Client: The target is RecA, the bacterial DNA recombination protein, with this sequence: MYGEGISKVGELVDLGVTAGVVEKSGSWYSYNGERIGQGRDKAKEFLKLNGDMANAIEAAIRANAGLIAAKITVAPTADESDD

My starting antibody Fv has these heavy (HC) and light (LC) variable domains: VH: EVQLVQSGPELKKPGASVKVSCKASGYPFKELLINWVRQAPGQGLEWMGWIDADTAKPTYADDFKGRFVFSLDTSVSTAYLQISSLKAEDTAVYYCERILGPGNWGQGTLVTVSS VL: DIQVTQSPSSLSASVGDRVTITCITSTDIGRGLNWYQQKPGKVPKLLISGGYYLRPGVPSRFSGSGSGTDFTLTISSLQPEDVATYYCLQWYSKPDTFGQGTKVEIK

This is the structural model for those sequences.
């Protein structure tokens, strides 16, 4: 089995687009206005080589999921009580 | 850290050729997209095109189709801009730039074409 | 080709003034616009990517905004070190296109 990081990073592009964190304009993929690749495969390779950005994208996806969950169930506390 | 280091200034006569180099370090070379940008003295920035270091496929702006050739030498992680049949109006600073991520710039190469 | 019109071509303002620079594109480019700063004798530096994303290390007095075809770079309180020429670049559709530049000076 390849390392988990490679498989996980490959999913980040697709999950990022679905979550609205990664933008797709024609053939360009971008994050926060930075171009990360022309085409899906190039964007995946970019994130494999740029771990800080991959981590930021994952955190943003989780934040969007956490926000949706909090809105459905109960508003989270303001401190670090969630997790 | 990605660095782009360009070759030094060039003084040429009209009709000659020049080859500007842009050596990349700090990142896998084949993963780079390299822009070329021109700035004539006292003028603005002008996009010339880019080259994909993976495929070696160049893309040129319309005004730069012809005398301007982008190429690579992957063995030394270097992109090149070759300008043939130099004209006085080719006098400019030529920059290479990494397209993706933070947009790292080379320091520029002054090419002067004077008779 | 997408046309990019940047205005004004130059401006002179006092330290502390609010400065605005605009780029207007010939078609809707979404968020595909960058702002660059070029100080005299230096290479260009990316300030804002994607219309409004402030780059790390860029002072918070810089901001970008826009809607469709109209994009604005704002310096909320001009400082002496902000003397530079500012360029926008559209990258939504090739060919990538720079604006003509705006030279900013201190009175």
């Amino acid at each position: 089995m390849y390392g988990e990081g490679i498989s996980k990073v490959g999913e980040l592009v697709d999950l990022g687009v679905t979550a609205g964190v990664v933008e797709k304009s024609g053939s360009w993929y971008s994050y926060n206005g930075e171009r990360i690749g022309q085409g899906r495969d190039k964007a995946k390779e970019f994130l494999k080589l740029n771990g800080d950005m991959a981590n930021a994208i994952e955190a943003a996806i989780r934040a969007n999921a956490g926000l949706i969950a909090a809105k459905i169930t109960v508003a989270p506390t303001a401190d670090e009580s969630d997790d | 850290e990605v660095q782009l280091v360009q070759s030094g200034p060039e003084l040429k006569k009209p009709g000659a050729s020049v080859k500007v180099s842009c050596k990349a370090s700090g990142y896998p070379f084949k993963e780079l997209l390299i822009n070329w940008v021109r700035q004539a003295p006292g003028q603005g920035l002008e996009w010339m095109g880019w080259i994909d270091a993976d495929t070696a496929k160049p893309t040129y702006a319309d005004d730069f189709k012809g005398r301007f050739v982008f190429s690579l030498d992957t063995s030394v992680s270097t992109a090149y801009l070759q300008i043939s049949s130099l004209k006085a109006e080719d006098t400019a600073v030529y920059y290479c730039e990494r397209i993706l991520g933070p947009g790292n710039w080379g320091q520029g190469t002054l090419v002067t074409v004077s008779s | 080709d997408i046309q990019v019109t940047q205005s004004p071509s130059s401006l002179s303002a006092s330290v502390g003034d609010r400065v605005t620079i605009t780029c207007i594109t010939s078609t809707d480019i979404g968020r595909g616009l960058n702002w660059y700063q070029q100080k005299p004798g230096k290479v260009p530096k990316l300030l804002i990517s994607g219309g409004y994303y402030l780059r790390p290390g860029v002072p918070s007095r810089f901001s970008g905004s826009g809607s469709g075809t109209d994009f604005t770079l704002t310096i909320s309180s001009l400082q002496p070190e902000d003397v530079a020429t500012y360029y926008c670049l559209q990258w939504y559709s090739k060919p990538d296109t720079f604006g003509q530049g705006t030279k900013v000076e201190i009175k």

Where is the site?

Consultant: It covers the target's strands and loops from E23 to Q38, plus a helical face around K42, E45, F46 and L49. Structures and binding changes alike are computed, not measured. Numbering is sequential along each chain, and residues without HC or LC belong to the target. Each mutant is compared with the reference, the best design so far.

Client: Do LC G30E and LC K94N together weaken or strengthen the grip?

Consultant: They are predicted to strengthen it, so both enter the reference. The glycine in CDR-L1 has no stable contact, whereas glutamate reaches S25 with a hydrogen bond. LC position 94 makes no lasting contact either way. The new bond may explain the gain, but neither substitution is tested alone.

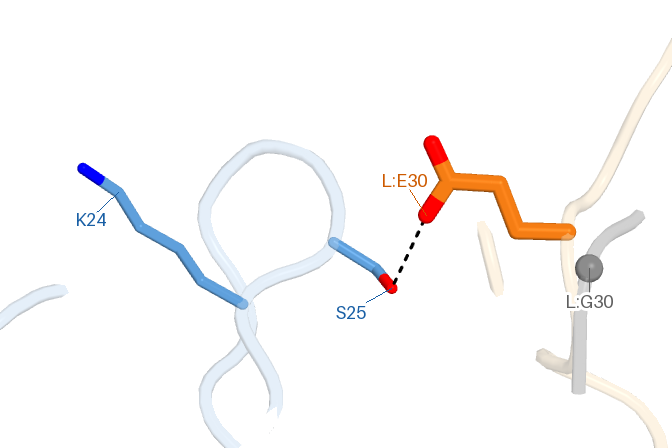
LC G30E near K24 and S25, with the old side chain gray, the new one orange and target residues blue. Here and below, any dashes link polar atoms that lie close in one sampled model; the text follows the consensus of the predictions, so the two can differ.

Client: Is the LC R55M mutant a better binder than the reference?

Consultant: No, it is predicted to be far poorer, and we discard it. The CDR-L2 arginine lies against E34 and forms a salt bridge with it. With methionine, the complex cannot be placed reliably. Methionine is long but uncharged, which suggests that the charge pairing matters.

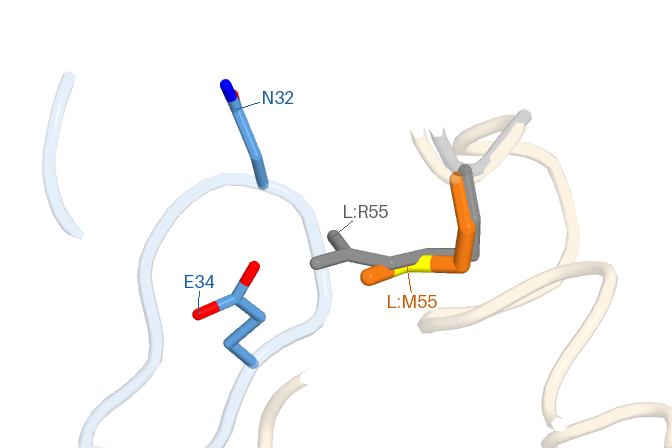
LC R55M overlaid on the reference's pose, near N32 and E34.

Client: Does LC W91Q leave binding intact?

Consultant: No, it impairs predicted binding, so tryptophan stays. This CDR-L3 residue rests against W28 and R35, with a backbone hydrogen bond to W28. Glutamine keeps to R35, making a backbone bond there, but loses W28. A salt bridge appears between HC D52 and K42, yet apparently cannot make up for the broad aromatic surface.

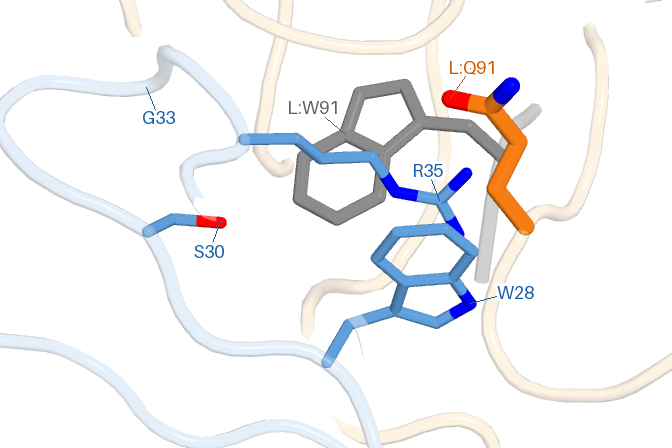
LC W91Q among W28, S30, G33 and R35.

Client: What do HC E31D, HC R98F and LC Y53V do to the grip?

Consultant: They weaken it greatly in the model, and none is kept. In the reference, HC E31 touches L49 near the like-charged E45, HC R98 grazes F46, and LC Y53 covers N32 and G33. The mutant has no trustworthy pose, so I cannot describe new contacts or single out a cause.

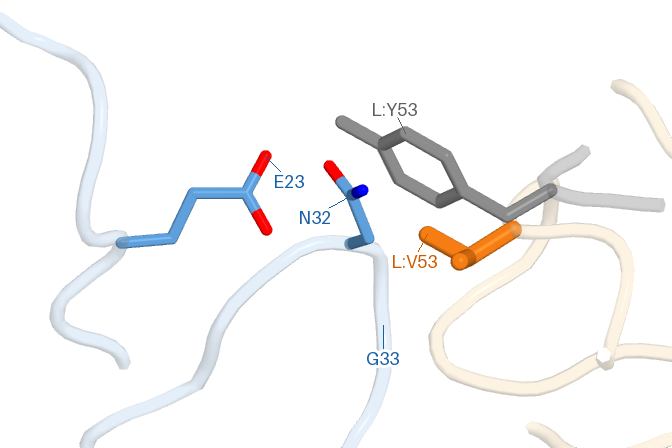
LC Y53V overlaid on the reference's pose, near E23, N32 and G33.

Client: Does LC Y53G with LC R55N make a better binder?

Consultant: No, a far poorer one by prediction, so the reference stands. These remove both the ring over N32 and G33 and the charge facing E34, and the binding geometry becomes uncertain. That fits the LC R55M result, though it leaves the tyrosine's own contribution unresolved.

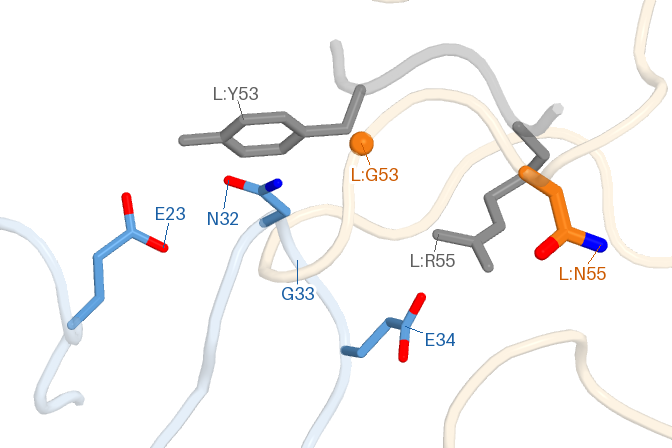
LC Y53G and LC R55N overlaid on the reference's pose, near E23, N32, G33 and E34.

Client: Do HC E31K and LC N34T leave binding intact?

Consultant: Yes, and they are expected to improve it, so both carry forward. In CDR-H1, lysine replaces a negative charge beside E45 with a salt bridge while still touching L49. LC T34 gives up the asparagine's faint contact with G33, and HC P28 loses L49. Turning repulsion into attraction is the likely benefit, although the pair is not separated.

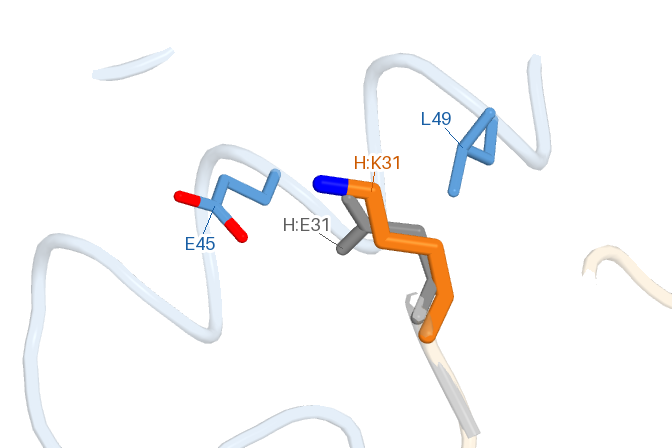
HC E31K beside E45 and L49.

Client: Does LC D96E weaken or strengthen the grip?

Consultant: It strengthens the modelled grip and joins the reference. This CDR-L3 aspartate pairs with R35 in the starting design, but holds no stable contact in the current reference. Glutamate forms that salt bridge again, presumably because its extra methylene brings the same charge within easier reach.

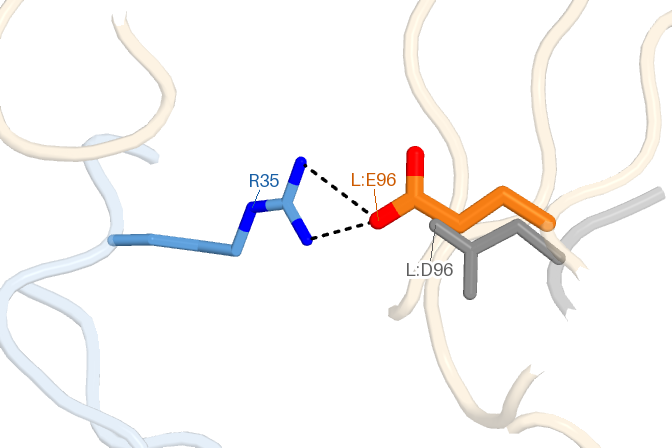
LC D96E beside R35.

Client: Is LC W91M an improvement on the reference?

Consultant: No, its predicted binding is far poorer, and it is dropped. The tryptophan now spans S25, W28 and R35, whereas methionine, like glutamine earlier, holds only R35. CDR-L1 changes too: LC E30 trades its hydrogen bond to the G26 backbone for one to S25, and LC R31 loses its backbone bond to S25. A flexible hydrophobic chain seems no replacement for the large, flat ring.

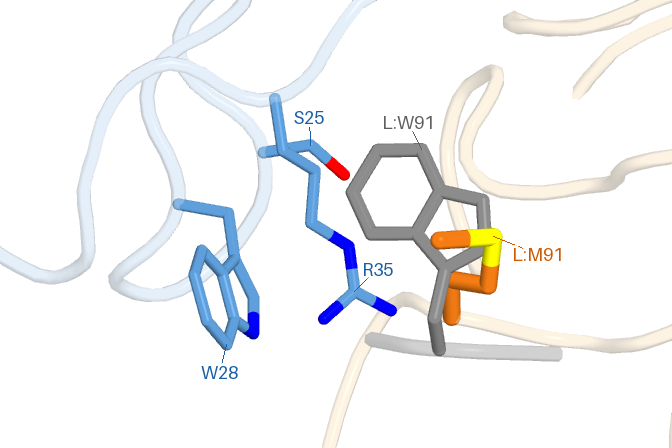
LC W91M with S25, W28 and R35.

Client: Does binding hold up with HC Y27W and LC Y53W?

Consultant: Yes, it is essentially untouched in the prediction, so we keep the tyrosines. At HC position 27, a hydrogen bond to N50 gives way to packing against F46 and L49. LC W53 retains the tyrosine's hydrogen bond to E23 and its cover of N32 and G33, but packs less against E23. Gains and losses may cancel.

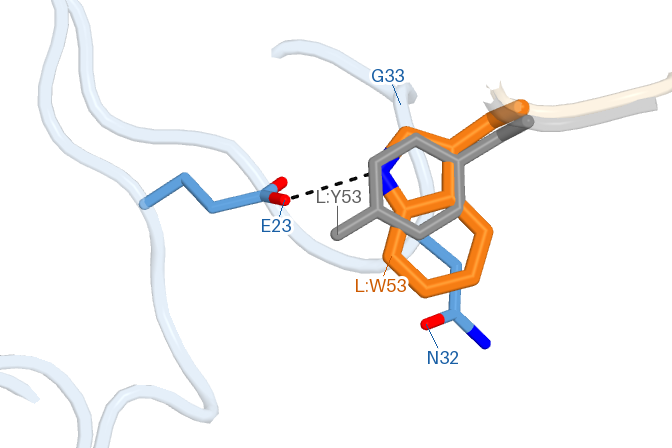
LC Y53W with E23, N32 and G33.

Client: Do HC L100Y and LC G32L loosen or tighten the grip?

Consultant: Neither, the computed grip is about the same, and the reference stays. The CDR-H3 leucine nestles against R35, I36 and F46, and tyrosine adds W28 and G37. LC L32 turns a glancing contact with S25 into packing, while HC D52 pairs with K42 and LC E30 bonds to S25. However, HC L33 loses W28, and LC W91 and LC R31 lose S25. The added bulk seems to redistribute contacts without net benefit.

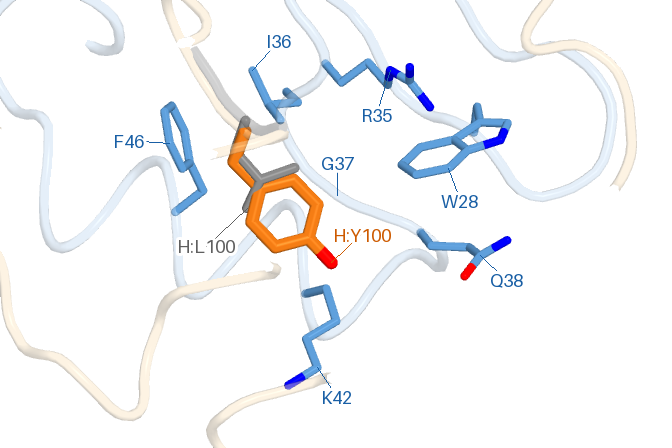
HC L100Y among W28, R35, I36, G37, Q38, K42 and F46.

Client: Is the LC S93E mutant the better binder?

Consultant: No, the predictions put them on par, so serine stays. Neither residue at this CDR-L3 position engages the target consistently. The salt bridge between HC D52 and K42 appears again, without evident benefit.

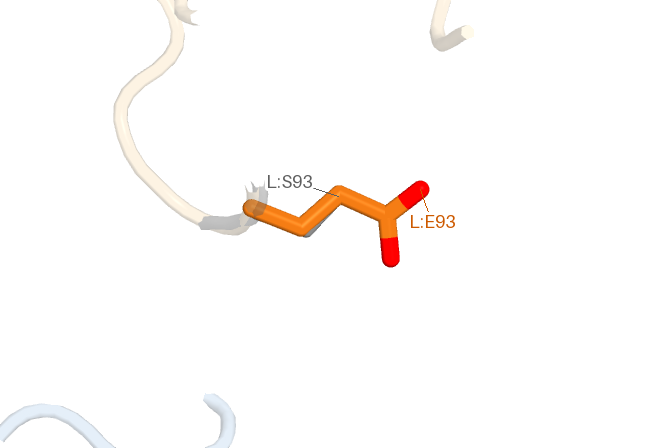
LC S93E, with no target residue close enough to draw.

Client: Does HC A56G leave binding intact?

Consultant: Yes, modelled binding is essentially unchanged, and we retain alanine. This CDR-H2 position has no lasting target contact before or after, so the methyl group probably matters little to the interface.

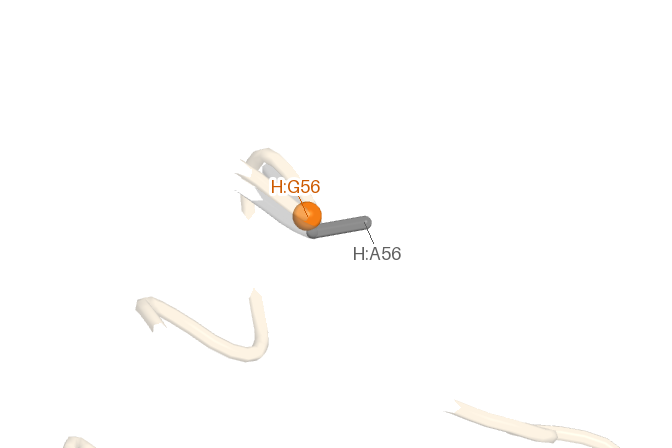
HC A56G, with no target residue near enough to show.

Client: How do HC L33Y, HC D54E and HC L100M affect the grip?

Consultant: They are predicted to weaken it, and none carries forward. HC Y33 meets W28 as the leucine does, and HC M100 adds W28 and G37 to the existing contacts. HC E54 keeps the aspartate's salt bridge with K42 but also approaches E45. That repulsion could contribute, though the combination hides the cause.

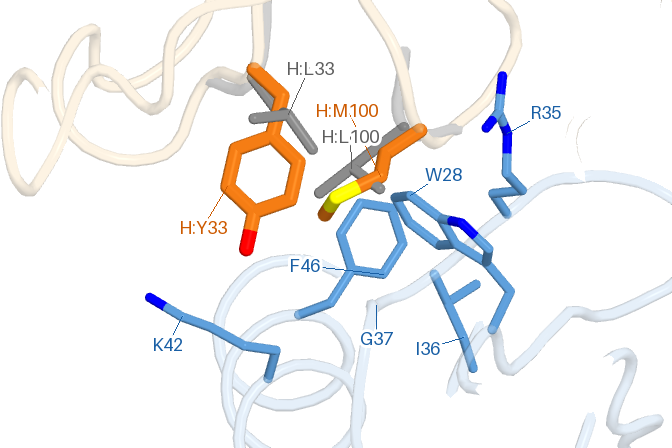
HC L100M and HC L33Y among W28, R35, I36, G37, K42 and F46.

Client: Does HC L100F with LC R31K beat the reference?

Consultant: No, it is expected to bind more poorly, so the reference holds. Phenylalanine gains W28 and G37 but loses R35. Lysine preserves the arginine's salt bridge to E23 and backbone bond to S25, but not its packing against E23. HC L33 also loses W28, and K42 switches from HC D54 to HC D52. The lost packing may matter, but I cannot apportion it.

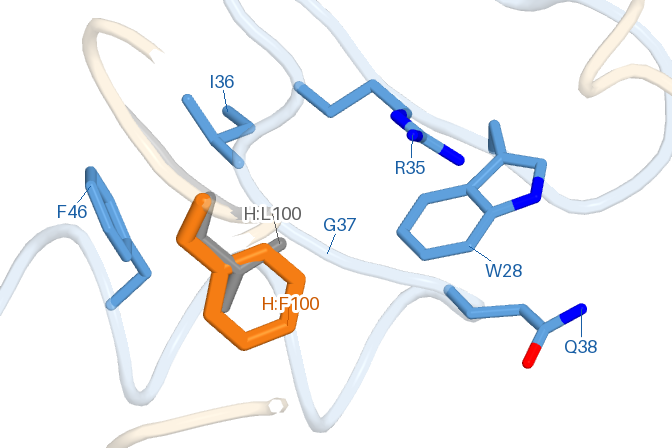
HC L100F among W28, R35, I36, G37, Q38 and F46.

Client: Do HC G101S, LC G51A and LC Y52K leave binding intact?

Consultant: Yes, and they improve it in the model, so all are kept. The CDR-H3 serine preserves glycine's main-chain hydrogen bond with R35 and adds packing and a hydrogen bond to E34. LC position 51 stays without stable contact, while LC K52 just brushes E23, which the tyrosine does not.

Nearby, backbone bonds form from HC G103 to E34 and from LC G50 to G33. HC I99 loses W28, and hydrogen bonds from LC R31 to S25 and LC S49 to G33 disappear. The richer network around E34 plausibly helps, but the credit belongs to the set.

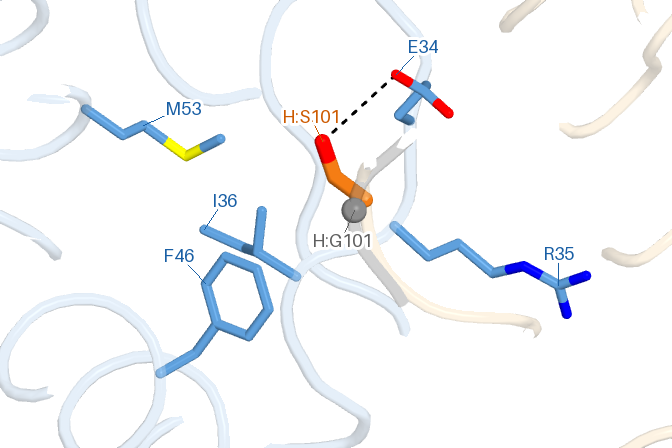
HC G101S with E34, R35, I36, F46 and M53.

Client: Which design is best overall?

Consultant: That last mutant, with a confidently modelled interface and far better predicted binding than the start. It carries HC E31K and G101S, plus LC G30E, N34T, G51A, Y52K, K94N and D96E.

Its sequences are: VH: EVQLVQSGPELKKPGASVKVSCKASGYPFKKLLINWVRQAPGQGLEWMGWIDADTAKPTYADDFKGRFVFSLDTSVSTAYLQISSLKAEDTAVYYCERILSPGNWGQGTLVTVSS VL: DIQVTQSPSSLSASVGDRVTITCITSTDIERGLTWYQQKPGKVPKLLISGAKYLRPGVPSRFSGSGSGTDFTLTISSLQPEDVATYYCLQWYSNPETFGQGTKVEIK

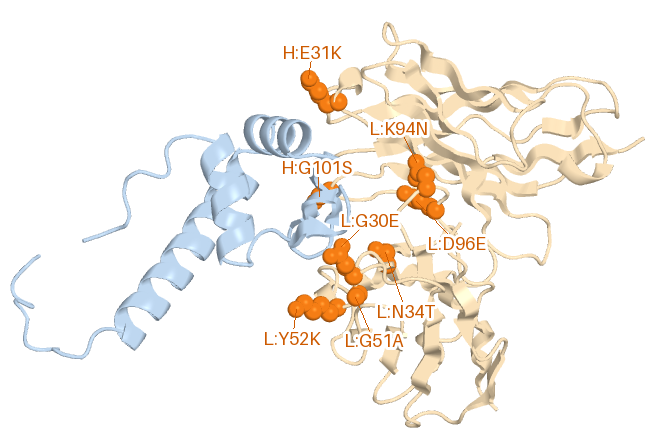
The final complex, with the target pale blue, the binder pale orange and side chains that differ from the start as orange spheres.

Client: What does this target want from a binder?

Consultant: The predictions favor matched charges around a well-fitted core. Single substitutions give the clearest evidence: arginine at LC 55 for E34, tryptophan at LC 91 for W28 and R35, and glutamate at LC 96 to reach R35.

Combined substitutions support lysine at HC 31 facing E45, glutamate at LC 30 beside S25 and G26, and serine at HC 101 for E34. The favored design also keeps an aromatic ring at LC 53 over N32 and G33, LC R31 against E23, HC D54 against K42, and HC L100 against R35, I36 and F46.

The predictions argue against neutralizing LC 55 or shrinking LC 91 and, more tentatively, against placing acids near E45. Larger residues at HC 100 add contacts, but no mutant carrying one improves predicted binding.